# Designing a minibinder against a TIGR02450 family Trp-rich protein

The binder covers a patch of β-strands and adjoining loops on a TIGR02450 family Trp-rich protein from Pseudomonadota. This surface mixes charged side chains with histidines, small hydrophobic residues and a tryptophan. The 80-residue minibinder meets it with its second and third helices and the loop between them. All structures and binding changes here come from computational prediction, not measurement.

Target sequence: MHLQKHNNVRPSKLLNSKWTAVTPANKEKHFLVIKLCAAATPDEPVTHVALEAVHSGRVQILPWRALQDAAQWHQGWKT

Starting binder: LIAEFERAYRRIAPLVSPRLRPRFERRYRRNRRRLERHIVAAAAERAAGDGENALTPRELRYMADILVGSLEDIAEEGRQ

A model of the two together, with the target as the first chain:
Amino acid sequence: MHLQKHNNVRPSKLLNSKWTAVTPANKEKHFLVIKLCAAATPDEPVTHVALEAVHSGRVQILPWRALQDAAQWHQGWKT
Amino acid sequence: LIAEFERAYRRIAPLVSPRLRPRFERRYRRNRRRLERHIVAAAAERAAGDGENALTPRELRYMADILVGSLEDIAEEGRQ
């Protein structure tokens, strides 16, 4: 059994990145990373991202590694 | 693009129930500001040589269509 393809994600390149939920809810299909959330330590500068739903404007905070999961997220705005 | 977004607002606004009108107007203002910010940011990123992640004109139009849908949802909410 092989792992599904993972999104290639670098925390330093996440700002302004575009994402599509594989399984949209509440009409929230398309998202944009609007902020990088830093840790207190210099050796892990980014821990989370602020992800904005385009439709509603709702912002959620996710560990940046959550975006690696291609079963939950497509990189880019897919139709 | 902003002109197209404003035209959509004018098309939808008469359909919105009076009870929902204040919420519709607030959503329009917020969505217009959001769209304007993303347009400016994309232009700045391209000018700075960071164009790979900048929203393209097509992507900005796609975003605007989603934001119009958000306005249409409020108009739909007042109907049975």
């Amino acid at each position: 059994m092989h792992l599904q393809k993972h999104n290639n994600v670098r925390p330093s390149k996440l700002l302004n990145s575009k994402w599509t939920a594989v399984t949209p809810a509440n009409k929230e299909k398309h998202f944009l990373v609007i902020k990088l959330c830093a840790a207190a330590t210099p050796d892990e500068p980014v821990t989370h991202v602020a992800l904005e739903a385009v439709h509603s404007g709702r912002v959620q905070i996710l560990p940046w590694r959550a975006l690696q999961d291609a079963a939950q997220w497509h990189q880019g705005w897919k139709t | 693009l902003i002109a197209e977004f404003e035209r959509a607002y004018r098309r939808i606004a008469p359909l919105v129930s009076p009870r929902l009108r204040p919420r519709f107007e607030r959503r329009y203002r917020r969505n217009r500001r959001r769209l304007e910010r993303h347009i400016v940011a994309a232009a700045a990123e391209r000018a700075a040589g960071d164009g790979e992640n900048a929203l393209t004109p097509r992507e900005l139009r796609y975003m605007a269509d989603i934001l119009v849908g958000s306005l249409e949802d409020i108009a739909e909410e007042g109907r049975q």

Each candidate is built on, and compared with, the parent sequence, meaning the best design up to that point. Residues belong to the binder unless marked as the target's.

Candidate 1. I12→L + R34→M + D73→S. I12, in helix 1, has no stable contact with the target. R34, in helix 2, forms a salt bridge with target E52 and hydrogen-bonds to the backbone of target A53 and V54. D73, in helix 3, pairs with target K27 and hydrogen-bonds to target H55. Engineered into the parent sequence, these mutations preserve predicted binding and are not kept. M34 rests against target E52 and V54, S73 hydrogen-bonds to target K27, and L12 stays off the interface. R37 takes over the salt bridge to target E52, which may offset the losses.

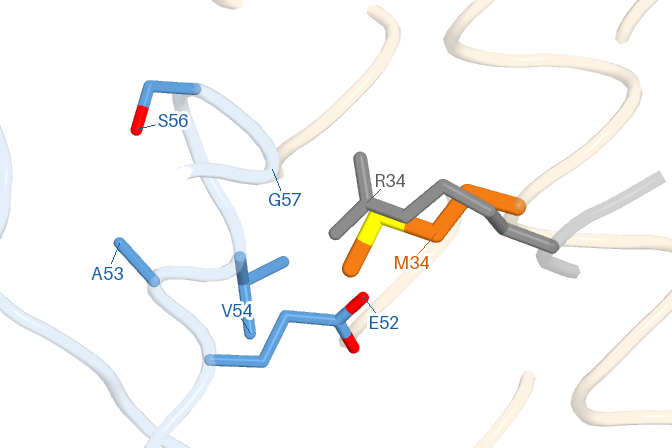
R34→M beside target E52, A53 and V54, with the old side chain gray, the new one orange and target residues blue. The close-ups each come from a single predicted structure, whose polar contacts are dashed; only those that persist from model to model count as bonds in the text.

Candidate 2. R34→M alone removes the arginine that engages target E52 and the nearby backbone. Computed binding is about level with the parent sequence, which stays. M34 again lies against target E52 and V54, R37 supplies the salt bridge, and R30 reaches target H55 and S56. Neighboring arginines apparently make R34 replaceable.

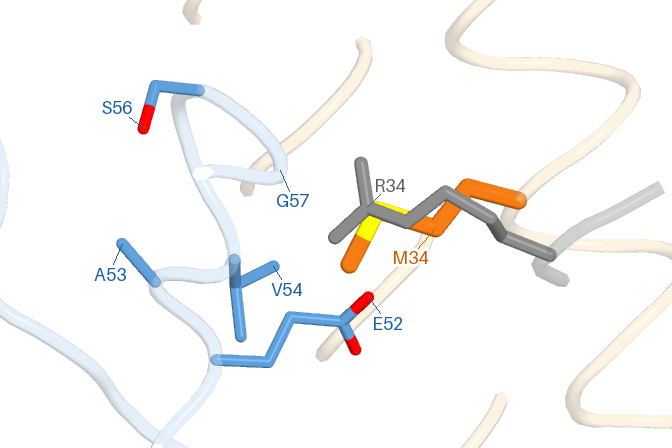
R34→M with target E52, A53 and V54.

Candidate 3. N31→Q lengthens a helix 2 residue that makes no lasting target contact. It renders the binder more potent in the prediction and becomes the parent sequence. Q31 hydrogen-bonds to the backbone of target H55. The extra methylene probably lets the amide reach a partner that asparagine falls short of.

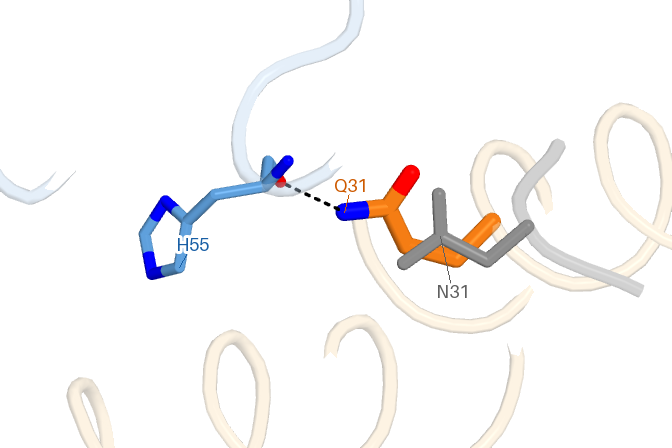
N31→Q with target H55.

Candidate 4. P22→A + R34→M + D73→S. P22, in helix 2, is away from the interface. R34 contacts target E52, V54 and G57, and D73 contacts target K27 and H55. Together the mutations greatly loosen predicted binding and are dropped. A22 makes no contact, M34 touches only target E52, and S73 just grazes target K27. R37 does not step in this time, so the uncompensated loss of salt bridges may matter, though a shape change from removing proline could too.

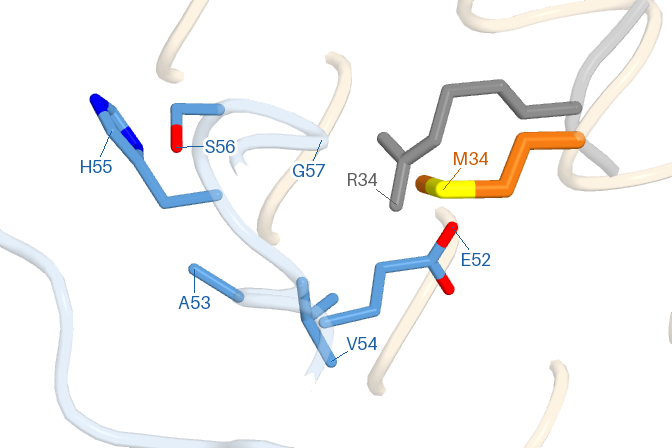
R34→M with target E52, V54 and G57.

Candidate 5. R34→M + I66→T + D73→S. Alongside the charged residues that pair with target E52 and K27, this changes helix 3's I66, which sits against target H30, V54 and H55. The prediction places it far below the parent sequence. M34 touches target E52 and V54, R37 picks up the salt bridge, and T66 keeps target V54 and H55. S73 loses the target, and Q31 loses its hydrogen bond. A weaker hold around target K27 and H55 is a plausible cause.

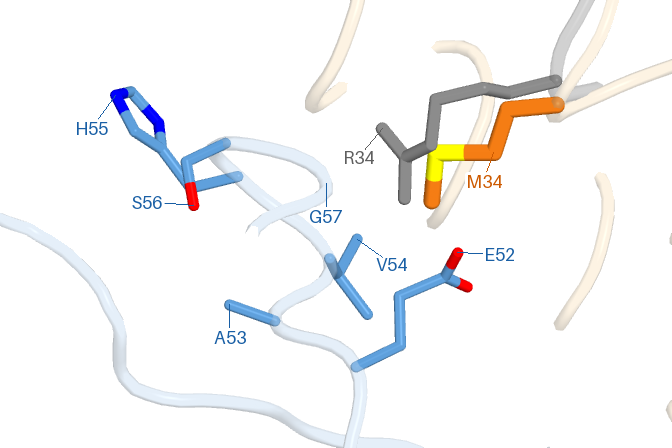
R34→M near target E52, V54 and H55.

Candidate 6. R34→M + I66→T + L67→Q. R34 bridges to target E52, while I66 and its helix 3 neighbor L67 both cover target V54. The set makes the binder more potent by prediction, and all three mutations join Q31 in the parent sequence. M34 and R37 share target E52, T66 lies against target V54 and H55, and Q67 only brushes them. R27 and R30 now meet target S56 and G57, while several contacts lapse, including E45's hydrogen bond to target N16. Relative to candidate 5, keeping D73, adding Q67 or both seem to make the difference.

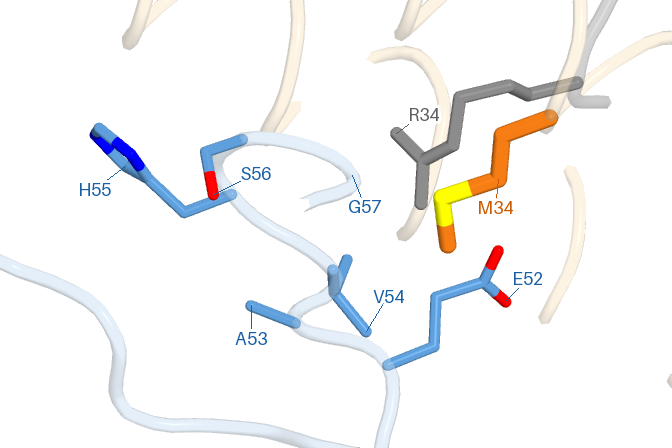
R34→M beside target E52, S56 and G57.

Candidate 7. R27→L + R37→F + D73→E. In helix 2, R27 touches target S56 and R37 pairs with target E52, while D73 pairs with target K27. Introducing these mutations sharply weakens modelled binding, so they are discarded. L27 still meets target S56, and E73 keeps its salt bridge and adds a hydrogen bond to target H55, as S70 loses one. F37 leaves the interface. With R34 already gone, losing the replacement partner for target E52 is a likely cost.

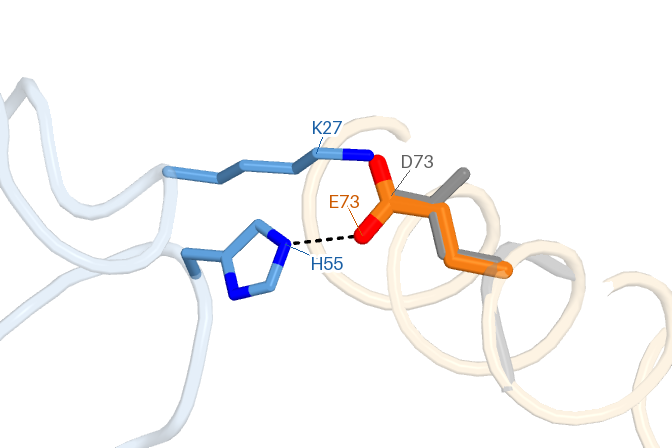
D73→E with target K27 and H55.

Candidate 8. N53→Q + E59→S + D73→E. Loop residue N53 touches target N16. E59, in helix 3, lies against target W77 and pairs with target K18, and D73 pairs with target K27. Predicted binding falls well below that of the parent sequence. Q53 hardly reaches target N16, while E73 holds target K27 and H55. S59 still touches target W77 but offers target K18 a neutral hydrogen bond, probably a poor substitute for charge pairing.

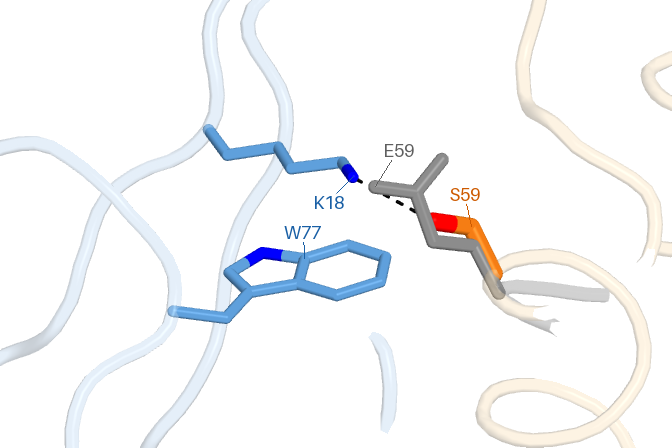
E59→S with target K18 and W77.

Candidate 9. R30→H replaces a helix 2 arginine resting against target G57. It leaves the binder much less potent in the prediction and is not kept. The histidine retains that contact and hydrogen-bonds to the same glycine's backbone. E45, N53 and L55 also gain contacts, but S70 loses a hydrogen bond to target H55. The contacts do not readily explain so large a drop, though arginine's reach or charge may matter.

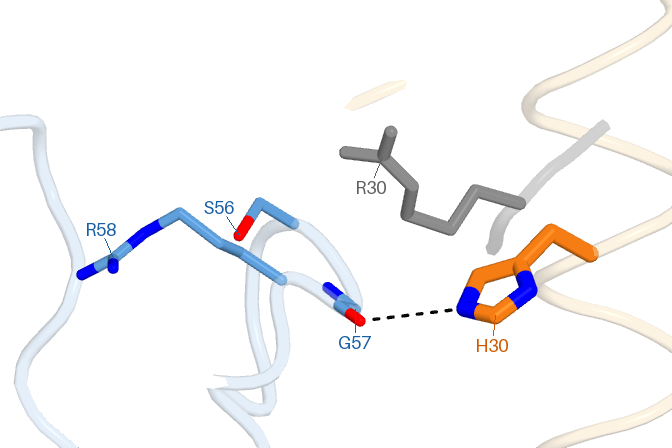
R30→H with target S56, G57 and R58.

Candidate 10. Q31→A + R37→N + Y62→E. Q31 bonds to the target H55 backbone, and R37 pairs with target E52. Y62, in helix 3, hydrogen-bonds to target H30 and lies against it and target W77. These mutations greatly reduce predicted binding and are dropped. No reliable bound arrangement emerges, so new contacts cannot be read. Removing a hydrogen bond, a salt bridge and an aromatic ring together may simply be too much.

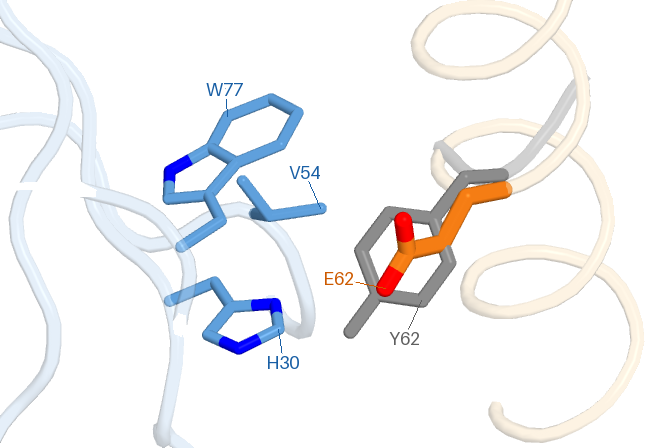
Y62→E with target H30, V54 and W77.

Candidate 11. R27→E + E59→D + D73→K. R27 touches target S56, E59 spans target K18 and W77, and D73 pairs with target K27. The computed result lies far below the parent sequence. E27 only skims target H55, and the shorter D59 keeps its salt bridge but misses target W77. K73 makes no contact, as might be expected of a lysine facing a lysine. Q31 and S70 also lose their bonds to the target H55 backbone, suggesting a wider disturbance.

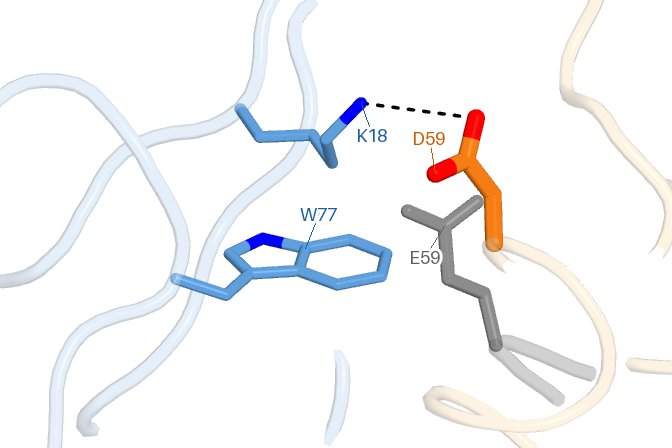
E59→D with target K18 and W77.

Candidate 12. R27→L + E59→L + Q67→V. The original residues touch target S56, engage target K18 and W77, and brush target V54 and H55, respectively. The changes render the binder far less potent by prediction and are discarded. The complex is too uncertain to assign contacts. Leucine cannot pair with target K18, which may contribute, but no mutation can be singled out.

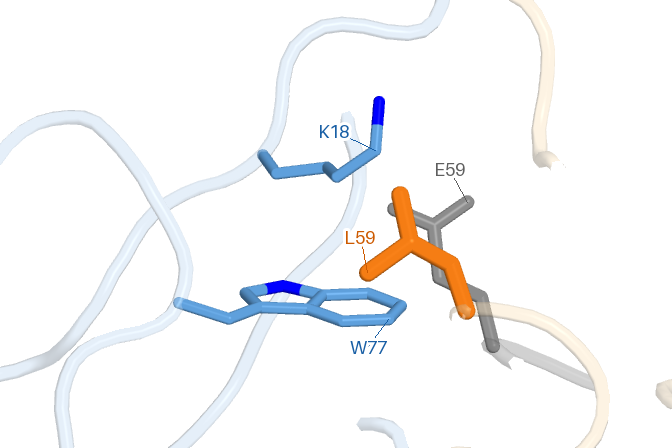
E59→L with target K18 and W77.

Candidate 13. M63→Q + Q67→M + S70→A, all in helix 3. M63 sits against target V54, Q67 lightly touches target V54 and H55, and S70 hydrogen-bonds to both backbone and side chain of target H55. Built into the parent sequence, the set greatly loosens predicted binding and is dropped. Q63 stays against target V54 and M67 grazes it. A70 touches target H55 but has no hydroxyl, and Q31 loses its bond as well. Stripping this histidine of polar partners is a likely cause.

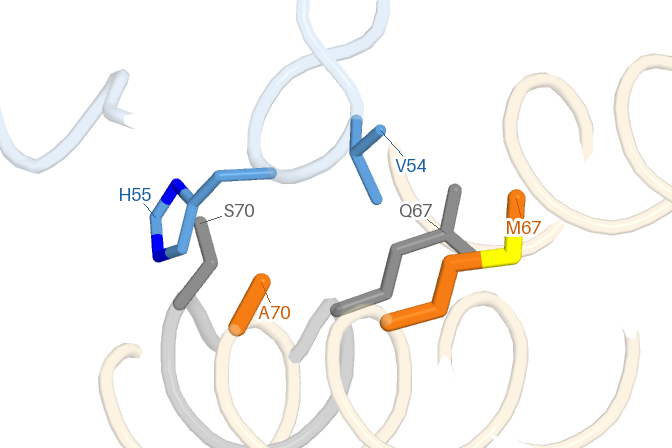
S70→A and Q67→M with target V54 and H55.

Candidate 14. H38→Y + Y62→L + D73→L. H38, in helix 2, hydrogen-bonds to target E52, Y62 engages target H30 and W77, and D73 pairs with target K27. Modelled binding comes out far below the parent sequence. Y38 keeps the hydrogen bond and adds contact with target L32, which L55 loses. L62 retains only target W77, and L73 touches target K27 without a salt bridge. The leucines probably give up polar interactions that nonpolar contact cannot replace.

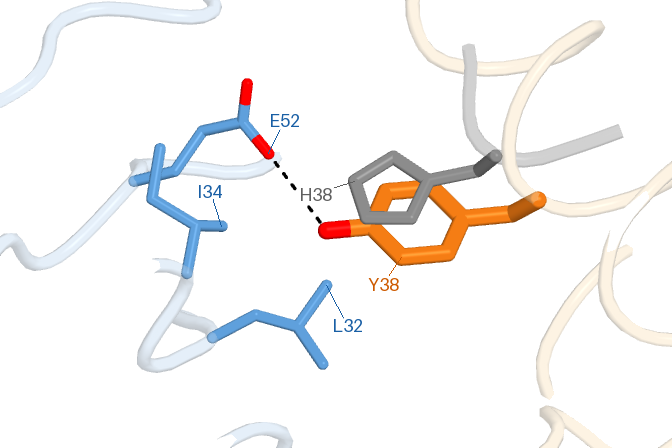
H38→Y with target L32, I34 and E52.

Candidate 15. M63→R puts a charge in place of the methionine against target V54. It makes the binder much less potent in the prediction and is not kept. R63 still touches that valine and forms a salt bridge with target E52, but R37 loses its own, and S70 loses a hydrogen bond to target H55. The new arginine seems to displace an existing partner while bringing charge into a nonpolar spot.

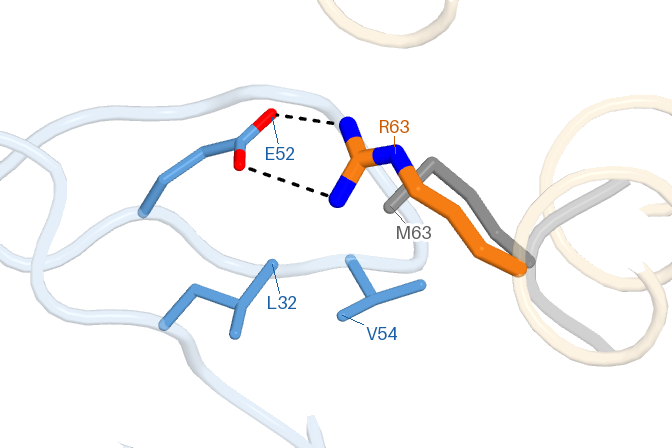
M63→R with target L32, E52 and V54.

Candidate 16. E52→H changes the binder's own E52, a loop residue with no persistent target contact. The mutation preserves predicted binding, and the parent sequence stays. The histidine also makes no stable contact, which probably explains the tolerance.

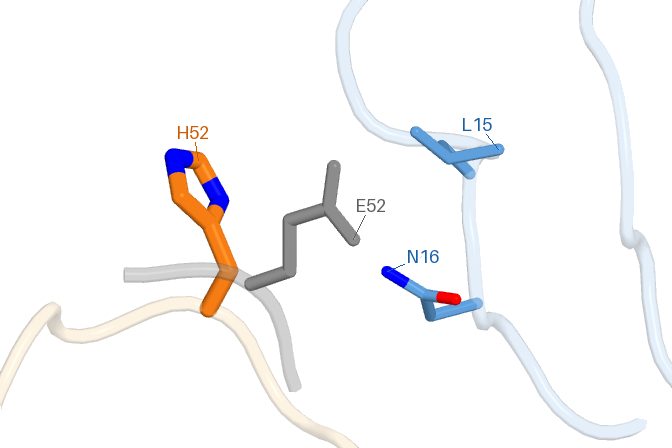
Binder E52→H near target L15 and N16.

The best design overall is candidate 6, carrying N31→Q + R34→M + I66→T + L67→Q. It is predicted to bind far better than the starting binder, and its modelled interface is confident.

Final binder: LIAEFERAYRRIAPLVSPRLRPRFERRYRRQRRMLERHIVAAAAERAAGDGENALTPRELRYMADTQVGSLEDIAEEGRQ

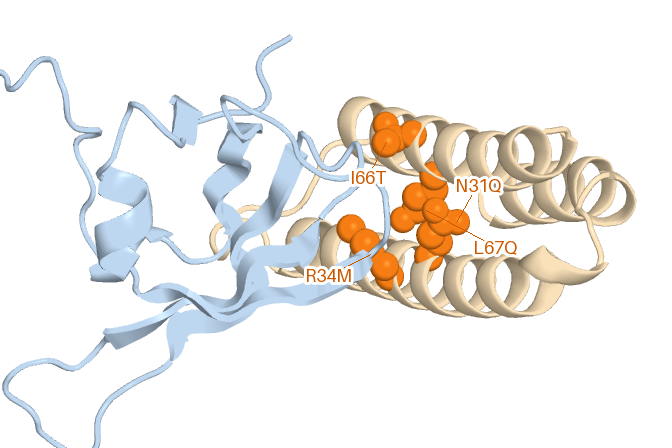
The final complex, with the target pale blue, the binder pale orange and side chains that differ from the start as orange spheres.

The predictions favor a binder that surrounds the target's V54–G57 stretch. Helix 2 contributes a glutamine at 31, long enough to reach the target H55 backbone, and an arginine at 30 beside target G57. Helix 3 contributes a serine hydroxyl at 70 for target H55 and uncharged M63 and T66 against target V54. Around this center, the favored design pairs R37 with target E52, E59 with target K18 and D73 with target K27, and sets Y62 against target H30 and W77. Position 34 accepts methionine, apparently because R37 can take over its salt bridge.

The clearest things to avoid, each predicted to be costly alone, are histidine at 30 and arginine at 63. The cases for R37, E59, Y62, S70 and D73 rest on combined mutations and are less certain, and serine at 73 is tolerated in one early combination. Extra contacts are no guarantee of better predicted binding: E45 regains its hydrogen bond to target N16 in several candidates that fare much worse.